# An antibody Fv against a LexA family protein

The target, a LexA family protein: MSLHSEAPAIPPGFMPMPEMMQVPLIGSIACGTPILAEQNIKSYIGVPAAWRADFALECHGDSMAPTICDGDVVCIRKQPEVEQGQIAAVRIGEEATLKHFYYQNDVMTLLADNPSVCPPMVYTGPQLEEVEVEGLAVGFCRGLV

The starting Fv: VH: QVQLQESGPGLVAPSQSLSITCTVSGFSFRRYGRNWVRQPPGKGLEWLGMISKKGKKSYNSALKSRLSISKDNSKSQVFLKMNSLHTDDTARYYCARTADRSLDYWGQGTTLTVSS VL: DIVLTQSPASLSASVGETVTITCRASGNVDRTLAWYQQKQGKSPQLLVYYARILADGVPSRFSGSGSGTQYSLKINSLQPDDFGSYYCQHYDDGVWTFGGGTKLEIK

Predicted starting complex, target first:
């Protein structure tokens, strides 16, 4: 079998394991704290380093089904802005949610993938002050069991 | 493209007042707060005050009695006013955008010289 | 109020070297700490926030670390463009605090 083994970690016919990194998994967000505050961290998880994720959220409910399902762990890259149509982690009050982000002509629209569960949310004028983009969803992990 | 630009008087006599305008473009004005920071020649950064996206204000306690910050959402402008100027107020004055408990974009700054 | 103390106040290094700058907080800042670079004659630019997250466009040879009261900025393989002043910053409850700065000079 083996043609060549460059490093002891890679058997013939296999790809090297992706470089992994640890990110905090966020639980409940304490009032007035940054999302990454230590008291908000539930645990740490390993994710592919290539994602350049900064934290993770556990998805509850079906608003992003079938794309992101209940129980999925969604990895977020921390940044204050995202591009049109990207899935953003947004903070409204002390609650974080995942939505497709649209912003045009001073109107922000947040769209779920499952509109029967979650209708479009529209923010204009002073309402724009109520929403904070926490980052870009860059991947997710899903257990089969 | 995110831009902040400060504009102010340049040279002012002691005991008079300063008014500096920060004009922004390239981002949603209402979604971010602003901070004012100054830097005397050859010295470090000194925070002056902030105005949050919702209009909440706070100031450096040592300067609070002389400072006023306001904004005009319709013009995408933030204003710094400072009364009773001293020669020690000579500095470069910066406007910066607030995001994630940090200052992610800064203007080029405007120089104020307080001299008789 | 939190006081941030940077060390060293100045540092000389050669291109290609690795340097570390430290920032000590007078109390726990819970990784709510940012780093800025200011090149001579220029505005400050955000490098790192939340102790370790690189701002957009910042090269990976910069890294931040720390927790509690002790924080560091590490610059691997110094480039000519890295020389200038570095500041740490904390924010809590309406109060913004800067460290005194560290001047990084070419040797």
């Amino acid at each position: 079998m083996s043609l060549h083994s460059e490093a002891p970690a890679i058997p013939p016919g296999f790809m090297p394991m992706p470089e992994m990194m640890q990110v905090p998994l966020i639980g409940s967000i304490a009032c007035g704290t940054p999302i990454l505050a230590e008291q908000n961290i539930k645990s740490y998880i390993g994710v592919p380093a290539a994602w350049r994720a900064d934290f993770a959220l556990e998805c509850h409910g079906d608003s992003m089904a079938p794309t992101i399902c209940d129980g999925d762990v969604v990895c977020i890259r921390k940044q204050p802005e995202v591009e049109q149509g990207q899935i953003a982690a947004v903070r409204i009050g002390e609650e974080a949610t995942l939505k497709h982000f649209y912003y045009q002509n001073d109107v922000m629209t947040l769209l779920a993938d499952n509109p029967s569960v979650c209708p479009p949310m529209v923010y204009t004028g002073p309402q724009l002050e109520e929403v904070e983009v926490e980052g870009l969803a860059v991947g997710f992990c899903r257990g089969l069991v | 493209q995110v831009q902040l630009q400060e504009s102010g008087p340049g040279l002012v006599a002691p005991s008079q007042s300063l008014s500096i305008t920060c004009t922004v473009s390239g981002f949603s004005f209402r979604r971010y707060g602003r901070n004012w920071v100054r830097q005397p020649p050859g010295k470090g950064l000194e925070w002056l005050g902030m105005i949050s996206k919702k209009g909440k204000k706070s100031y450096n306690s040592a300067l609070k009695s002389r400072l006023s910050i306001s904004k005009d959402n319709s013009k995408s402008q933030v204003f710094l006013k400072m009364n009773s100027l001293h020669t020690d107020d000579t500095a470069r004055y910066y406007c910066a955008r607030t995001a994630d408990r940090s200052l992610d974009y800064w203007g080029q700054g405007t120089t104020l010289t307080v001299s008789s | 109020d939190i006081v941030l103390t940077q060390s060293p106040a100045s540092l000389s290094a050669s291109v290609g070297e690795t340097v570390t700058i430290t920032c000590r907080a007078s109390g726990n800042v819970d990784r709510t700490l940012a780093w800025y670079q200011q090149k001579q004659g220029k505005s400050p630019q955000l490098l790192v926030y939340y102790a370790r997250i690189l701002a957009d466009g910042v090269p990976s040879r910069f890294s931040g670390s720390g927790s509690g009261t002790q924080y560091s900025l590490k610059i691997n393989s110094l480039q000519p463009d890295d020389f200038g002043s570095y500041y740490c910053q904390h924010y809590d409850d309406g109060v913004w605090t800067f460290g005194g700065g560290t001047k990084l000079e070419i040797k």

The site centres on K78, P80 and E81. It extends to a largely nonpolar patch of M108, G125, P126 and L128, bordered by E129, and to a stretch containing P34, L36 and E38. Target residues carry no prefix, while H: and L: mark the antibody's heavy and light chains, each numbered sequentially.

All structures and outcomes here are computed rather than measured, with each change judged by how favorably a predictive model rates the interface.

## Step 1. H:D104P and L:Y49S

H:D104 only grazes P80, while the framework residue L:Y49 lies against K78 and hydrogen-bonds to its backbone. With proline and serine in their places, the Fv is predicted to bind more weakly, so the starting design remains the running best. Neither new residue holds a steady contact. Serine is probably too short to reach K78, though proline may also disturb CDR-H3.

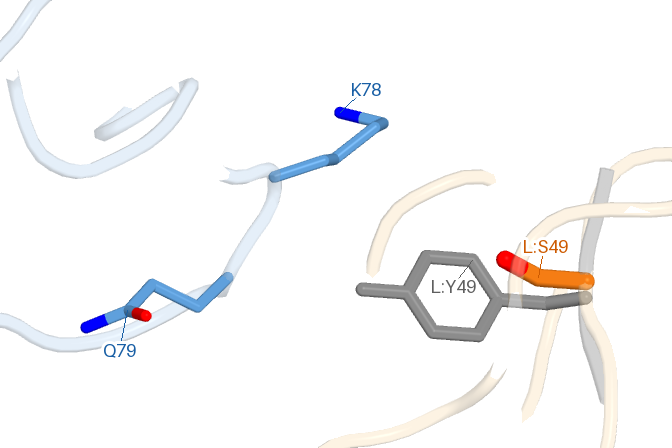
L:Y49S near K78 and Q79, with the old side chain gray, the new one orange and target residues blue. The close-ups each come from a single predicted structure, whose polar contacts are dashed; some don't hold up in repeat predictions, and the text doesn't count them.

## Step 2. H:R30L, H:A99I and L:I53V

In CDR-H1, H:R30 covers G125, P126 and L128 and forms a salt bridge with E129. H:A99 touches P80, and L:I53 meets D54 and K78. The variant is predicted to bind much more weakly and is dropped. It has no reliable placement on the target, so a lost salt bridge and crowding at P80 are only possible explanations.

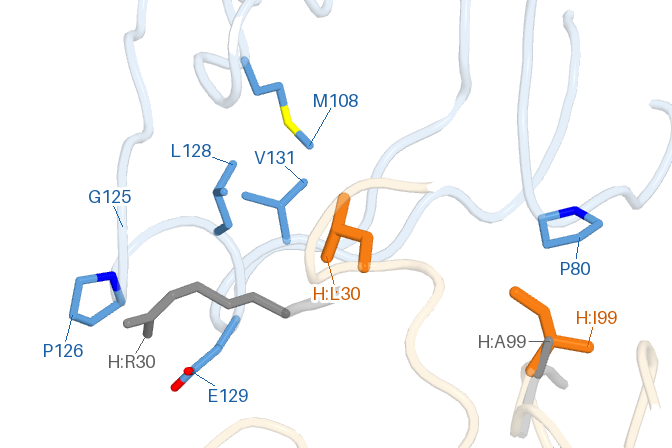
H:R30L and H:A99I overlaid on the earlier pose, near P80, L128 and E129.

## Step 3. H:F27N, H:D104R and L:D30I

H:F27 and H:D104 make glancing contact with E81 and P80, respectively, and L:D30 sits against the like-charged E38. Predicted binding is far weaker after these changes, and the running best stands. The binding geometry becomes uncertain. Any relief of repulsion at E38 may be outweighed by altered heavy-chain loop shapes.

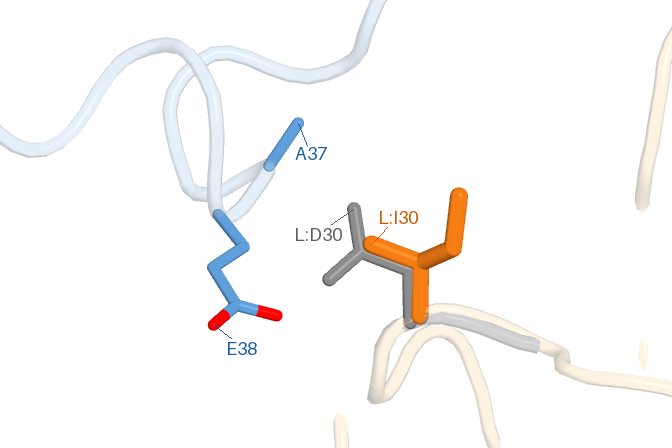
L:D30I overlaid on the earlier pose, beside A37 and E38.

## Step 4. H:R97K, H:D100N and L:Y50F

Two CDR-H3 salt bridges are involved: H:R97 pairs with E81, and H:D100 with K78, close to the acidic E132 and E134. L:Y50 rests against P34, L36 and K78. Together the changes give an Fv predicted to bind much more weakly, and none is kept. No dependable complex emerges, perhaps because both charge pairs are disturbed at once.

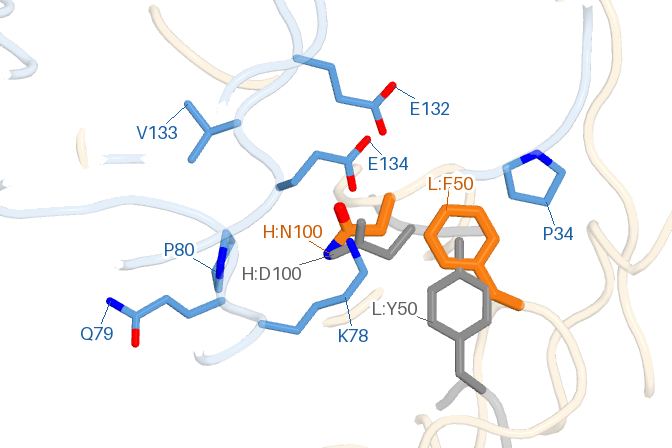
H:D100N and L:Y50F with P34, K78, E132 and E134.

## Step 5. H:R30F, H:R31P and H:R101Y

H:R30 spans the patch around P126, H:R31 contacts M108 and L128, and H:R101 touches P34 while hydrogen-bonding to the G32 backbone. Without these three arginines, the design is predicted to bind far more weakly and is set aside. Its position is unresolved. Proline may distort CDR-H1, but its effect cannot be separated from that of the two aromatics.

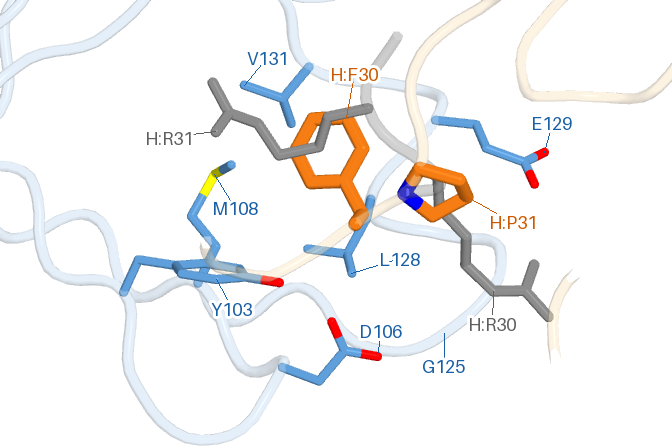
H:R30F and H:R31P overlaid on the earlier pose, near M108, L128 and E129.

## Step 6. H:R30Y and H:R101D

Tyrosine replaces the arginine paired with E129, and aspartate replaces the one reaching G32 and P34. This variant is predicted to bind more tightly and becomes the running best.

H:Y30 gives up the salt bridge but covers D106, G125, P126 and L128, and H:S28 gains a hydrogen bond to D106. H:D101 merely brushes P34, while H:R97 and H:A99 lose their contacts with E81 and P80. A broad ring with a polar tip plausibly suits the nonpolar patch and its acidic rim, although either change could supply the gain.

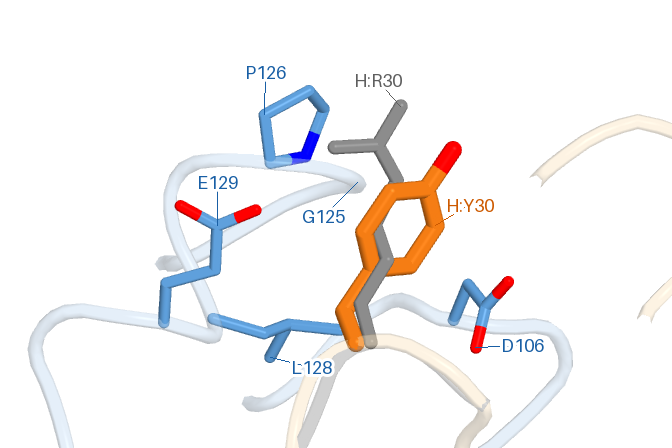
H:R30Y among D106, G125, P126, L128 and E129.

## Step 7. H:Y30Q and H:K54R

The tyrosine over P126 and L128 becomes glutamine, and the CDR-H2 lysine lying against E129 becomes arginine. The result is predicted to bind much more weakly, leaving the step 6 design in place. Its contacts cannot be assigned with confidence. Loss of the ring's packing surface is a reasonable explanation, though the bulkier arginine may contribute.

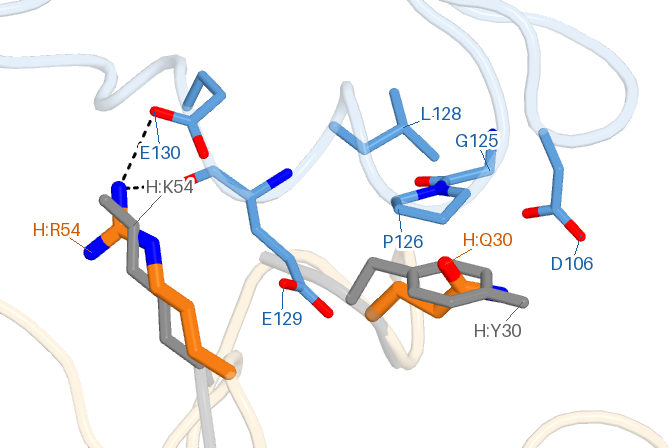
H:Y30Q and H:K54R near P126, L128 and E129.

## Step 8. H:Y32A and L:Y49W

H:Y32 leans on P80 and hydrogen-bonds to its backbone and to E81, while L:Y49 holds K78. Replacing both tyrosines greatly weakens predicted binding, and neither change survives. The Fv finds no well-defined orientation. Alanine may leave a gap over P80, and tryptophan may fit poorly beside K78.

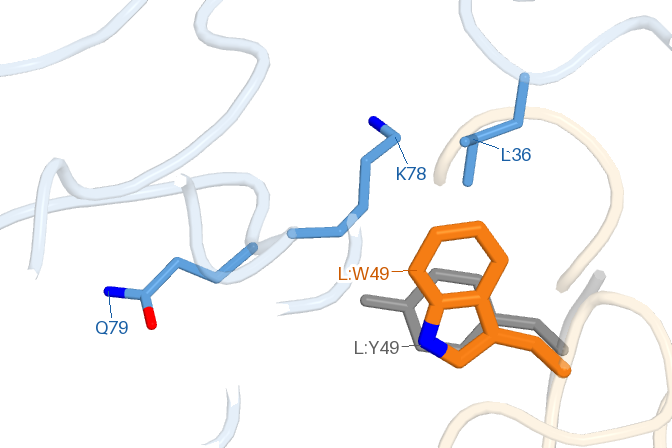
L:Y49W beside L36, K78 and Q79.

## Step 9. H:S28D, H:R31L and H:K53L

In the running best, H:S28 hydrogen-bonds to Y103 and D106. H:R31 pairs with E81, bonds to the P80 backbone and touches M108 and L128, while H:K53 bonds to the backbone of E129 and V131. The variant is predicted to bind far more weakly and is discarded. No trustworthy arrangement is available to inspect, but leucine side chains cannot donate hydrogen bonds, and aspartate could repel D106.

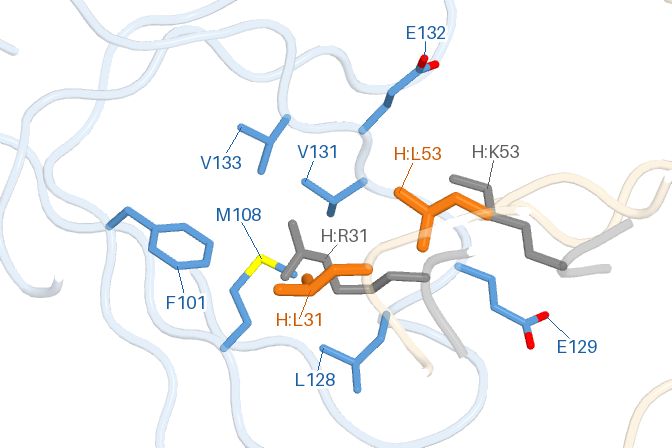
H:R31L and H:K53L near M108, L128, E129 and V131.

## Step 10. H:Y32F, H:R34A and L:D92E

The first change removes the hydroxyl through which H:Y32 bonds to P80 and E81. Neither H:R34 nor L:D92 has a lasting target contact. Predicted to bind more tightly, this design takes over as the running best.

H:F32 lies against P80 and E81, and the other two new residues remain out of contact. H:R97 regains its salt bridge and H:A99 returns to P80, while the H:S28 bond to Y103 and the L:D30 packing against E38 disappear. The hydroxyl thus seems dispensable, but the gain could also arise indirectly, for example from removing the bulky H:R34.

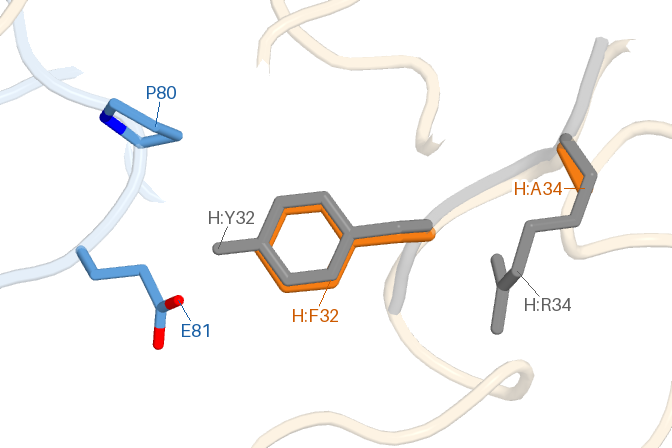
H:Y32F and H:R34A with P80 and E81.

## Step 11. H:D100N and L:W96F

H:D100 pairs with K78 near E132 and E134, whereas L:W96 makes no persistent target contact. Predicted binding is essentially unchanged, and the step 10 design is retained. H:N100 hydrogen-bonds to K78, and L:F96 stays off the target. Reduced repulsion may offset the lost salt bridge, which suggests that H:D100N alone does not explain step 4.

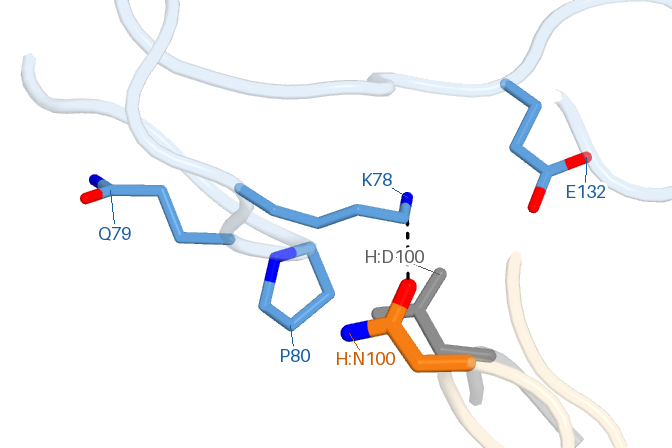
H:D100N near K78, Q79, P80 and E132.

## Step 12. L:A55E, L:Y91N and L:V95I

L:A55 lies in CDR-L2 and the other two in CDR-L3, all without steady target contacts. The new Fv is predicted to bind more tightly, and all three changes enter the running best. The replacements make no steady contacts either, so the interface does not explain the gain.

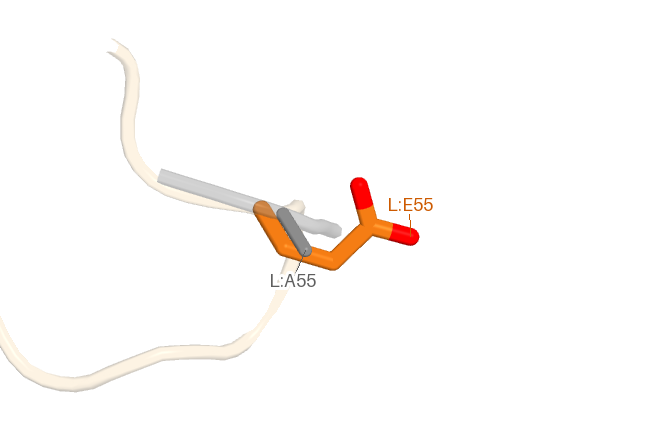
L:A55E, with no target residue close enough to be drawn.

## Step 13. H:Y30R, H:R31M and H:D100F

H:Y30 covers G125, P126 and L128. H:R31 pairs with E81 and lies along Y103, M108 and L128, and H:D100 pairs with K78. This combination is predicted to bind more weakly and is not carried forward.

H:R30 recovers the E129 salt bridge, but H:M31 touches only M108, and H:F100 rests against K78, Q79, P80 and E134. H:S28 switches from D106 to Y103. The added contacts apparently fail to compensate for losing the tyrosine and two central salt bridges.

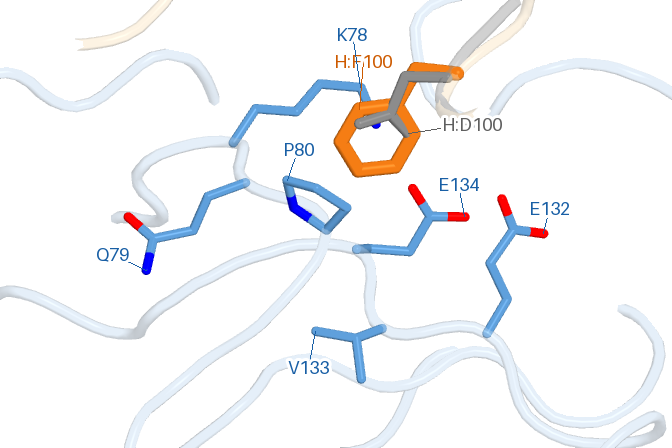
H:D100F among K78, Q79, P80 and E134.

## Step 14. H:R97G, H:D100E and L:Y49H

H:R97 pairs with E81, while H:D100 and L:Y49 both engage K78. With all three replaced, the Fv is predicted to bind much more weakly, and the running best holds. H:E100 preserves the salt bridge, but L:H49 touches K78 without the backbone hydrogen bond. H:G97 loses contact, and H:F32 comes away from P80 and E81, suggesting that the centre of the interface loosens.

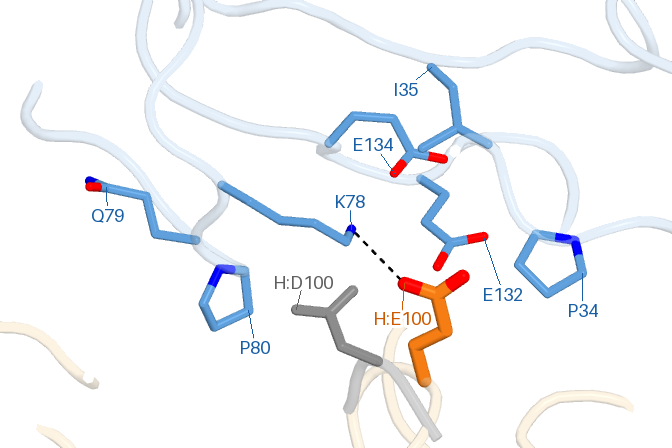
H:D100E near K78, E132 and E134.

## The resulting design

The overall best is the step 12 design: VH: QVQLQESGPGLVAPSQSLSITCTVSGFSFYRFGANWVRQPPGKGLEWLGMISKKGKKSYNSALKSRLSISKDNSKSQVFLKMNSLHTDDTARYYCARTADDSLDYWGQGTTLTVSS VL: DIVLTQSPASLSASVGETVTITCRASGNVDRTLAWYQQKQGKSPQLLVYYARILEDGVPSRFSGSGSGTQYSLKINSLQPDDFGSYYCQHNEDGIWTFGGGTKLEIK

It carries H:R30Y, H:Y32F, H:R34A, H:R101D, L:A55E, L:Y91N, L:D92E and L:V95I, and is predicted to bind much more tightly than the starting Fv, through a confidently modelled interface.

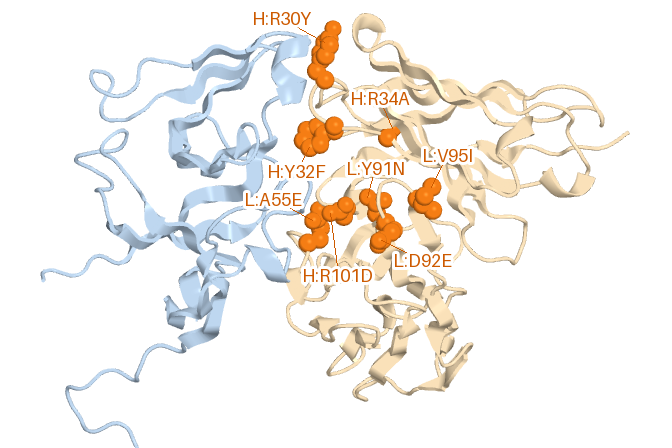
The final complex, with the target pale blue, the binder pale orange and side chains that differ from the start as orange spheres.

The predictions favor aromatic packing surrounded by complementary charges. Tyrosine at H:30 covers P126 and L128, and phenylalanine at H:32 joins a small H:A99 over P80. Arginines at H:31 and H:97 meet E81, lysines at H:53 and H:54 meet E129, and L:R31 pairs with E38. K78 is best served by tyrosines at L:49 and L:50 and a polar partner at H:100, either aspartate or asparagine.

Because every step combines changes, these individual preferences remain inferences. On that basis, the predictions argue against stripping the rings from H:30 and H:32, replacing L:Y49, placing an acid at H:28, or exchanging the basic partners of E81 and E129 for nonpolar residues.